A tyrosine, the first of an adjacent pair in a helix flanked by acidic residues, is the landmark of the site considered here. It belongs to the target, gamma-glutamylcyclotransferase from a Thermoprotei archaeon.

The target sequence is: MMELLFVYGSLKRGCSGHRVLLEARAKFICNARTTEKFDVEVLGGYPAAVPSSCGVQLEGELYEVEDLSIVDYYEDVPELYERVMVEVVCRDGRRFRAWMYVAKRT

The binder is an antibody Fv, which starts as: VH: EVQLVESGGGVVQPGGSLRLSCVASGFTISDLGTNWVRQAPGKGLEWVAFVKIDRNRKYYAESVRGRFTISRDDSKNTVFLQMDSLRPEDTAIYYCAKGIYSRVNSRGVFFIDHWGQGTLVTVSS VL: QSALTQPASVSGSPGQSITISCTGTTSGDISSKSISWYQQHPGKAPKAIIFDNSERLSGISNRFSGSKFGNTASLTISGLQAEDEADYYCAALGPSAKTLFGGGTKVTVL

In silico complex, binder last:
């Protein structure tokens, strides 16, 4: 089943984790921005978004992904990160609801 | 094909240290990381530690937590297990083993697929 | 001590079918987990034979089959042969990427 995934960190093109999206059979859709706001913390040496009304909209990339299980594995779900559904806007104005990895609280 | 060769085993006194090495050769497109699994004489398999290839995440069994450290040297295709504060119950053959990703239908599956031949660690006075 | 329970031993005559069970415990429920099976001949390293409950690895005879129902996985060896005499371990990969092994089953061919 195809899912939508917004990435803002090491999974982006040219970054150290991007090969994981290749394994997930991901197809690039657009450069995008979240409509909700987040702070970005460092978790284990990597960026981790936390929902925050005082934060910023995150810039990133939107993908169509065949297999989220390998991405969950890469993100150490549920130990370090969790997936949440967010709204993103492509630079061309199209709006999507997509999965996004955020820091697991507690 | 994929080969894993462990080394560094030996006899050591309680409280001592050893460093095991696992040298990998061959290619696994679906390689996720390297496990250490041990087997005490006459006993079953016990998972010890795992280091992921991506993001260098490390996991340990509770029985070794704080005493053992797993690490990688990608320039040598080598994974290490530093074993400190060794106890007699750590006596075992230590295997390195590759965790892999495989696709079943549209779903990813994770398991250990390749094992080395093991290296013996004996902790004895 | 093992997170997964296996019988200590199973025996059969050549040509028979035998089944090895693997049941989750309170520390290792497997109803939602992918189960793999490993064969270990005496003095040798383990070898993977089954993954994802029932998928055979390349080169593994179709005499080996796996299944899982609820909290119990099973490995069946049909047409039992002398070379099947070995120890067999089930393993589960949990959501935290930690591997849980069963206690192992010694298969004897009579």
């Amino acid at each position: 089943m195809m899912e939508l995934l917004f990435v803002y960190g090491s999974l982006k093109r040219g970054c150290s984790g991007h090969r994981v999206l290749l394994e997930a059979r991901a197809k690039f859709i657009c450069n995008a921005r979240t409509t909700e706001k987040f702070d970005v913390e460092v978790l284990g040496g990597y960026p981790a978004a936390v929902p925050s009304s005082c934060g910023v909209q995150l810039e990133g990339e939107l993908y169509e992904v065949e297999d989220l299980s390998i991405v969950d594995y890469y993100e150490d779900v549920p130990e370090l990160y969790e997936r949440v559904m967010v709204e993103v806007v492509c630079r061309d104005g199209r709006r999507f609801r997509a999965w996004m990895y955020v820091a697991k609280r507690t | 094909e994929v080969q894993l060769v462990e080394s560094g085993g030996g006899v050591v006194q309680p409280g001592g240290s050893l460093r095991l090495s696992c040298v990998a050769s061959g290619f696994t497109i679906s390689d996720l990381g390297t496990n250490w699994v041990r087997q005490a004489p006459g006993k079953g398999l016990e998972w010890v530690a795992f280091v992921k290839i991506d993001r260098n995440r490390k996991y340990y069994a509770e029985s070794v937590r704080g005493r053992f450290t797993i690490s990688r040297d990608d320039s040598k295709n080598t994974v290490f297990l530093q074993m400190d504060s060794l106890r007699p119950e750590d006596t075992a053959i230590y295997y390195c083993a590759k965790g892999i990703y495989s696709r079943v239908n549209s779903r990813g599956v994770f398991f250990i697929d390749h094992w080395g031949q093991g290296t013996l660690v004996t902790v004895s006075s | 001590q093992s997170a997964l329970t296996q019988p200590a031993s199973v025996s059969g005559s050549p040509g028979q079918s035998i089944t090895i069970s693997c049941t989750g415990t309170t520390s290792g429920d497997i109803s939602s987990k992918s189960i793999s099976w490993y064969q270990q001949h005496p003095g040798k390293a383990p070898k993977a034979i089954i993954f994802d409950n029932s998928e055979r690895l390349s080169g593994i005879s179709n005499r080996f089959s796996g299944s899982k129902f609820g909290n119990t996985a099973s490995l069946t060896i049909s047409g039992l042969q002398a070379e099947d005499e070995a120890d067999y371990y089930c393993a589960a990969l949990g959501p935290s990427a930690k591997t849980l092994f069963g206690g192992g089953t010694k298969v004897t061919v009579l």

Numbering runs sequentially along each chain, which makes that tyrosine Y73. Binder residues are marked heavy or light, and unmarked residues are the target's. Every structure and every effect on binding described here is predicted by computation, not measured. Each trial makes a swap in the incumbent, the best design so far. The first incumbent is the starting design, which cannot be placed on the target with confidence.

The first trial swaps G to L at heavy position 108, in CDR-H3, and predicted affinity is higher. The leucine rests against I70 in the helix, while its backbone hydrogen bonds to D67 and S69. Leucine offers a nonpolar surface and a less flexible backbone than glycine, and either may help the loop settle. The swap is carried forward.

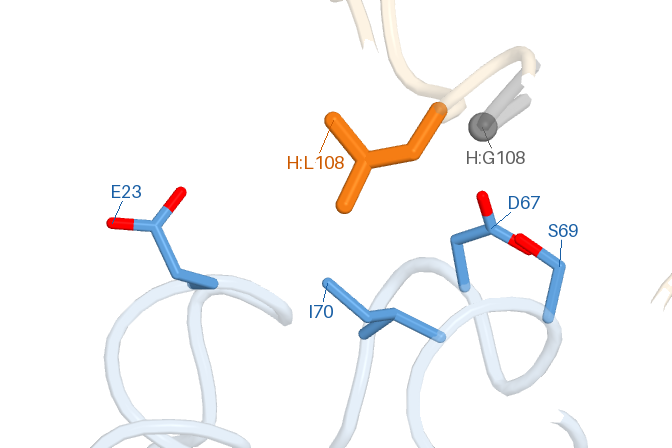
G to L at heavy position 108, with the old side chain gray, the new one orange, and target residues E23, D67, S69 and I70 blue. These views use one predicted model apiece and draw its polar contacts as dashes; some don't hold up in repeat predictions, and the text doesn't count them.

Swapping S to R at light position 96, in CDR-L3, brings a large predicted loss. The serine hydrogen bonds to E79, whereas the variant has no reliable placement. Arginine might seem a natural partner for glutamate, but it may be too long for a spot that suits a small hydroxyl.

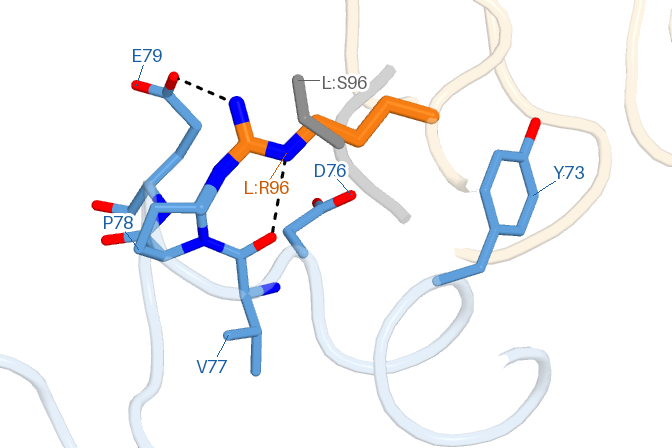
S to R at light position 96, shown with Y73, D76 and E79.

With R to F at heavy position 103, in CDR-H3, the design scores far below the incumbent. The arginine hydrogen bonds to the backbone of E23 and lies against R25, despite their shared positive charge. Phenylalanine removes that repulsion but cannot donate the hydrogen bond, which may be why the docking becomes uncertain.

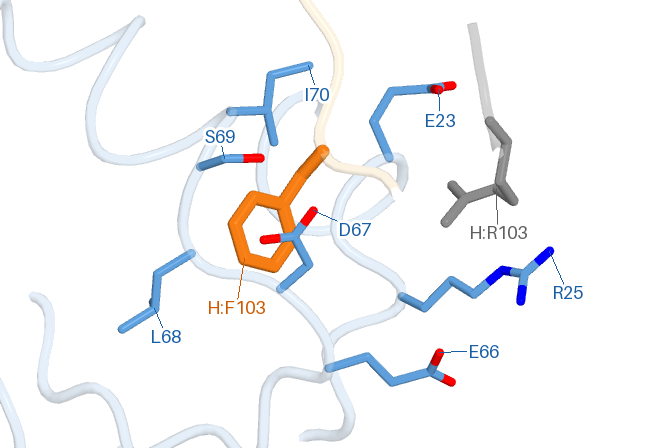
R to F at heavy position 103, overlaid on the earlier pose with E23, R25 and D67.

The next trial, R to Y at heavy position 103, is also predicted to be very harmful. No dependable arrangement replaces the contacts with E23 and R25. Tyrosine can donate a hydrogen bond, so simply having a donor appears insufficient.

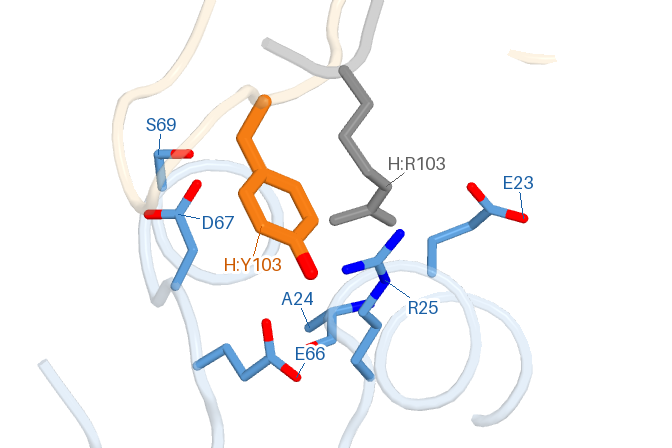
R to Y at heavy position 103, overlaid on the earlier pose with E23, A24 and R25.

Further along the loop, R to S at heavy position 107 lowers predicted affinity. The arginine leans on D67, and with serine the binder's position is in doubt. A long, positive side chain plausibly suits this acidic neighbour, although no salt bridge is modelled between them.

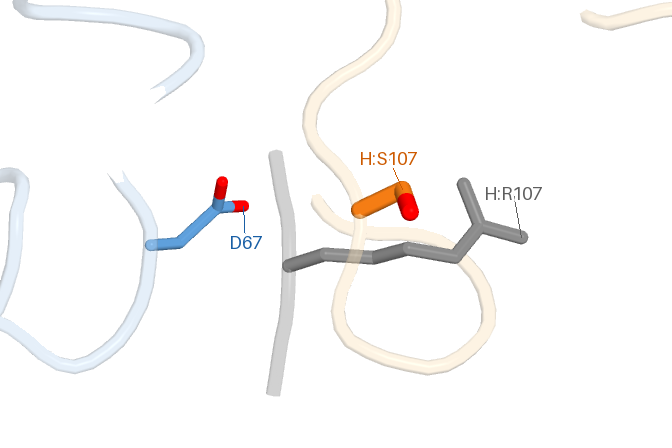
R to S at heavy position 107, shown with D67.

The swap of R to K at heavy position 103 gives a large predicted loss. Lysine keeps the charge, yet the complex again lacks a trustworthy structure. Taken with the aromatic swaps, this suggests that the contacts with the E23 backbone and R25 depend on arginine's reach and flat guanidinium group.

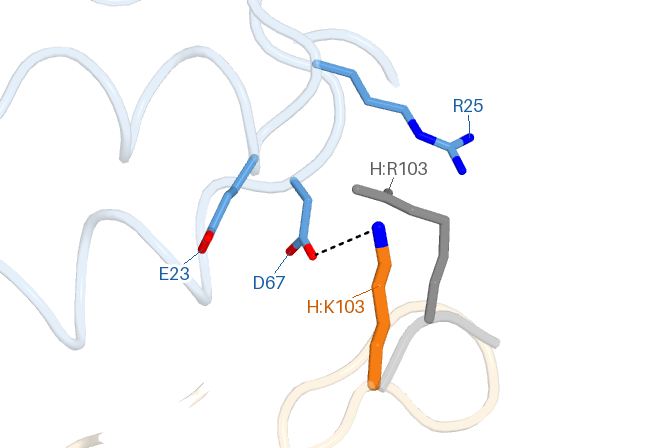
R to K at heavy position 103, shown with E23, R25 and D67.

In CDR-H2, R to Q at heavy position 55 scores far below the incumbent. The arginine lies against Y46 and Y74, forms a salt bridge with E75, and hydrogen bonds to Y81 and the backbone of Y74. Glutamine, shorter and neutral, probably cannot serve this mix of aromatic and acidic partners, and the variant finds no convincing fit.

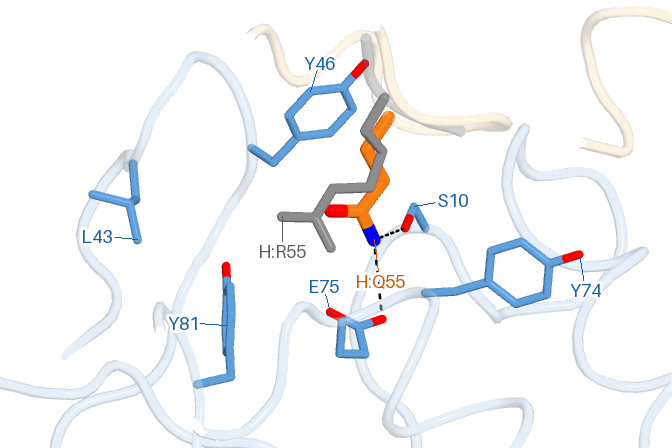
R to Q at heavy position 55, shown with Y46, Y74, E75 and Y81.

When the swap is R to W at heavy position 55, predicted affinity is again much lower. The binder can no longer be placed reliably. Tryptophan could in principle stack with the tyrosines, but aromatic bulk seems no substitute for arginine's salt bridge and hydrogen bonds.

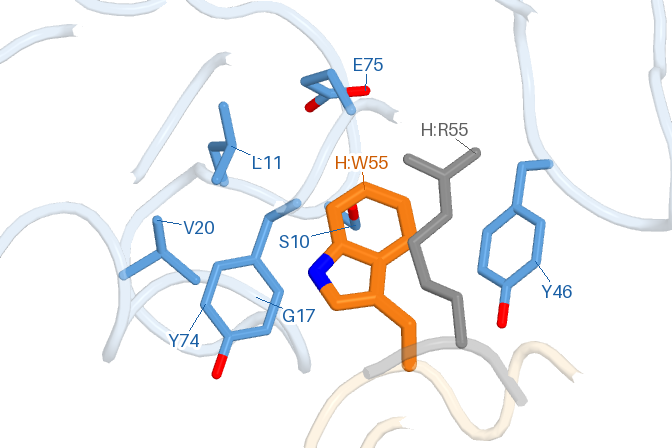
R to W at heavy position 55, shown with V20, Y46, Y74 and E75.

A trial of K to N at light position 98, in CDR-L3, produces a large predicted loss. The lysine only grazes E79, yet with asparagine the docking is uncertain. Losing a positive charge near an acidic loop may matter, but so faint a contact does not explain the size of the effect.

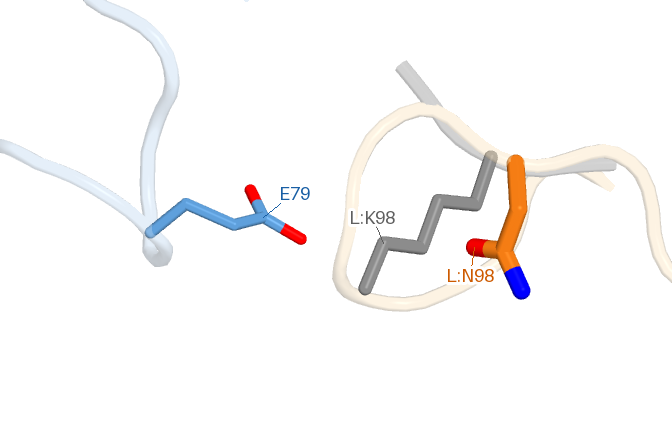
K to N at light position 98, overlaid on the earlier pose with E79.

Swapping R to D at heavy position 57, in CDR-H2, is predicted to be very harmful. The arginine forms a salt bridge with D76, touches G44 and L80, and hydrogen bonds to the backbones of L43 and G44. The variant has no well-defined placement, perhaps because aspartate lacks that reach and would repel D76. The incumbent still carries only heavy L108 as a change.

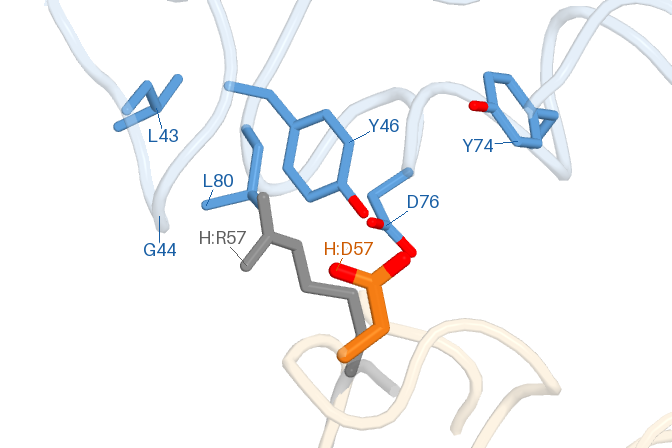
R to D at heavy position 57, overlaid on the earlier pose with L43, G44, D76 and L80.

At the base of CDR-H3, G to L at heavy position 99 scores above the incumbent. The glycine has no persistent contact with the target, while leucine reaches the ring of Y73. This added nonpolar packing appears to outweigh the loss of packing between heavy K52 and D76, and the swap is kept.

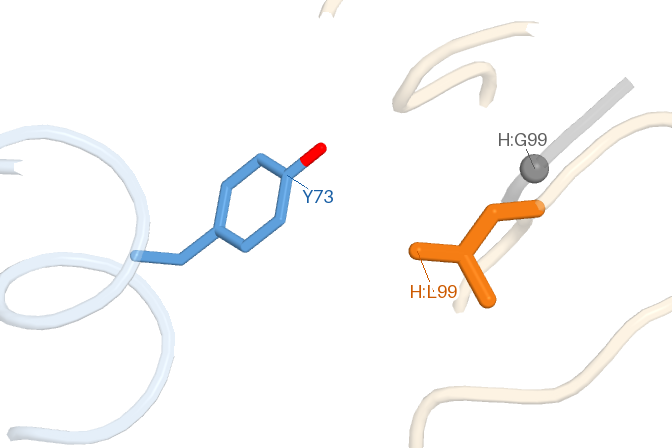
G to L at heavy position 99, shown with Y73.

The swap of D to F at heavy position 54, in CDR-H2, yields a predicted gain. The aspartate forms a salt bridge with R19 and touches Y74. Phenylalanine gives up the bridge and nestles among V20, Y73 and Y74, while heavy K52 regains its packing against D76 and heavy R55 adds packing against Y81. Covering this nonpolar patch seems worth more than the charge pair, so the variant becomes the incumbent.

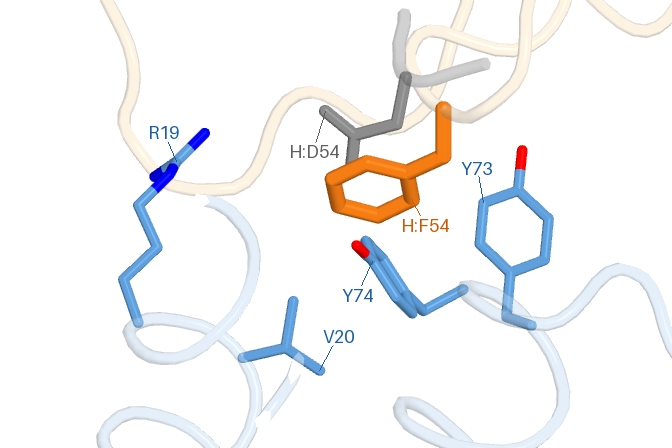
D to F at heavy position 54, shown with R19, V20, Y73 and Y74.

With R to N at heavy position 55, predicted affinity is far lower. Asparagine hydrogen bonds to D76 but gives up the arginine's contacts with Y46, Y74, E75, L80 and Y81. Heavy R57 also loses its salt bridge with D76, and heavy Y59 its packing against E79, suggesting that this swap disturbs the neighbouring residues too.

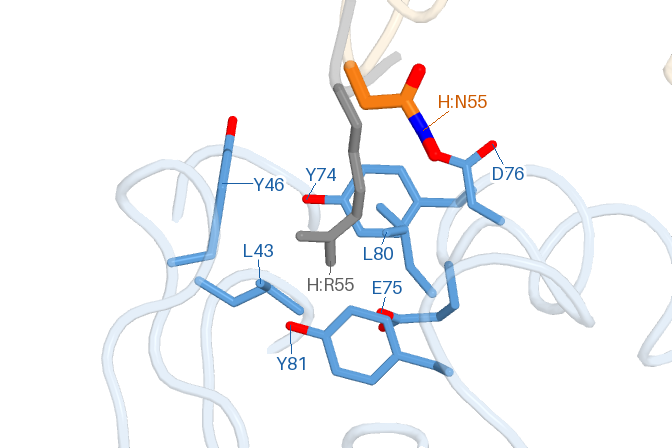
R to N at heavy position 55, shown with Y46, Y74, E75, D76 and Y81.

Also in CDR-H2, F to I at heavy position 50 is predicted to be helpful. The phenylalanine presses against Y73, which isoleucine merely brushes. Elsewhere, heavy Y59 gains packing against D76, heavy S106 hydrogen bonds to E66 and heavy L108 reaches E23, though heavy K52 loses its packing against D76. The smaller side chain may let the wider interface seat better. The swap joins the incumbent.

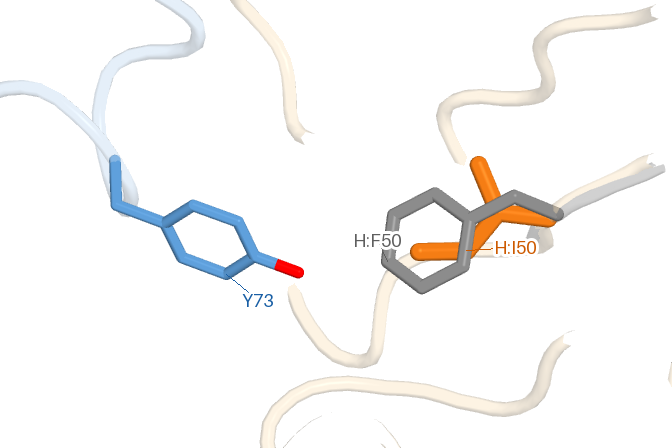
F to I at heavy position 50, shown with Y73.

In CDR-H1, L to F at heavy position 32 causes a large predicted loss. The leucine sits against Y73 and hydrogen bonds to it through its own backbone. Phenylalanine holds no lasting contact, and the binder shifts. Heavy Y101 now meets Y73 and heavy R103 forms a salt bridge with D67, but heavy K52 loses its hydrogen bond to the Y73 backbone, heavy L99 leaves Y73, and heavy R55 stops packing against E75. The ring is probably too bulky for this position.

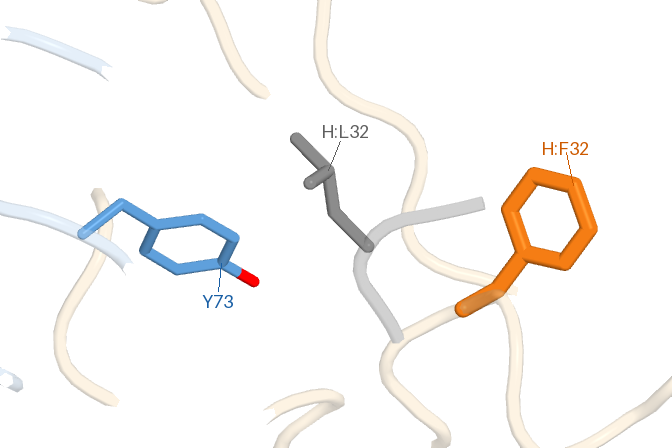
L to F at heavy position 32, shown with Y73.

A trial of F to L at heavy position 54 scores below the incumbent. Leucine keeps the contact with Y74 but not those with V20 and Y73. In CDR-H3, heavy S106 loses its hydrogen bond to E66, and heavy R107 and heavy L108 lose their packing against D67 and E23, respectively. Nonpolar character alone seems insufficient without a ring broad enough to span the patch.

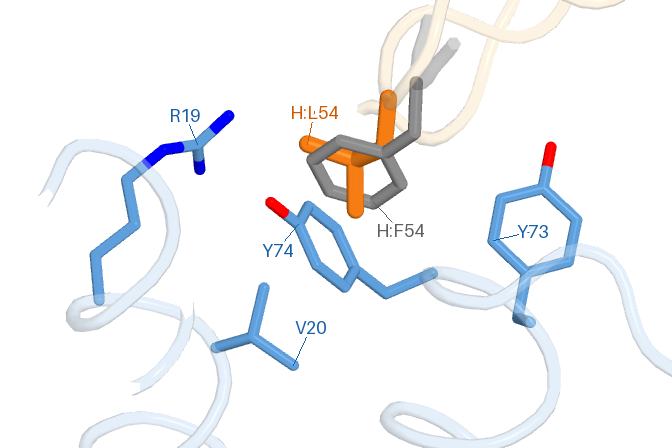
F to L at heavy position 54, shown with R19, V20, Y73 and Y74.

Swapping R to G at heavy position 55 lowers predicted affinity. Glycine keeps no stable contact where arginine engages Y46, Y74, E75 and Y81, so the arginine stays. The contacts do not explain why this loss is milder than those with glutamine, tryptophan or asparagine, which are compared with earlier incumbents.

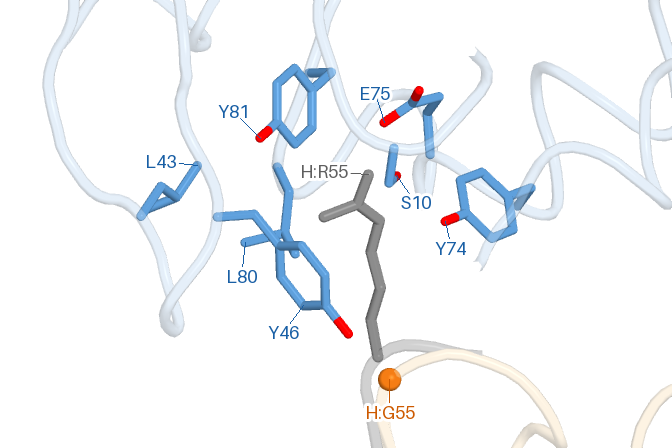
R to G at heavy position 55, shown with Y46, Y74, E75 and Y81.

The best design overall is: VH: EVQLVESGGGVVQPGGSLRLSCVASGFTISDLGTNWVRQAPGKGLEWVAIVKIFRNRKYYAESVRGRFTISRDDSKNTVFLQMDSLRPEDTAIYYCAKLIYSRVNSRLVFFIDHWGQGTLVTVSS VL: QSALTQPASVSGSPGQSITISCTGTTSGDISSKSISWYQQHPGKAPKAIIFDNSERLSGISNRFSGSKFGNTASLTISGLQAEDEADYYCAALGPSAKTLFGGGTKVTVL

It carries four heavy-chain swaps: F to I at position 50, D to F at position 54, G to L at position 99 and G to L at position 108. Its predicted affinity is far higher than that of the starting design, and its interface is modelled with confidence.

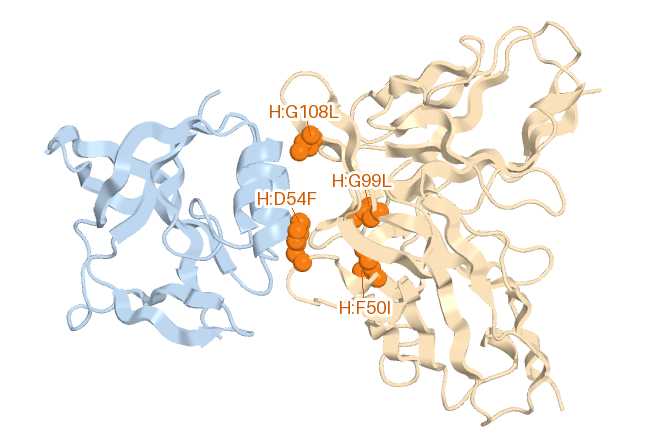
The whole final complex, with the target pale blue, the binder pale orange, and side chains that differ from the start as orange spheres.

The predictions favor a binder that covers the helical residues I70, Y73 and Y74 with well-fitted nonpolar side chains. Heavy L32, L99 and F110 gather around Y73, heavy L108 lies on I70, and heavy F54 spans V20 and the paired tyrosines. Size matters position by position: heavy 54 does best with an aromatic ring, heavy 32 and 50 prefer a branched aliphatic side chain to phenylalanine, and heavy 99 and 108 prefer leucine to glycine.

Around this core, the predictions favor long, positive side chains and hydrogen bond donors facing the target's acidic rim. Heavy R55 pairs with E75 among the tyrosines, heavy K52 and R57 pair with D76, heavy R103 reaches the E23 backbone, and heavy R107 lies beside D67. Light S96 and K98 are best retained near E79. The swaps to avoid are those that replace these arginines, even with lysine at heavy 103, that remove or reverse positive charge along the rim, or that add bulk at heavy 32 or light 96.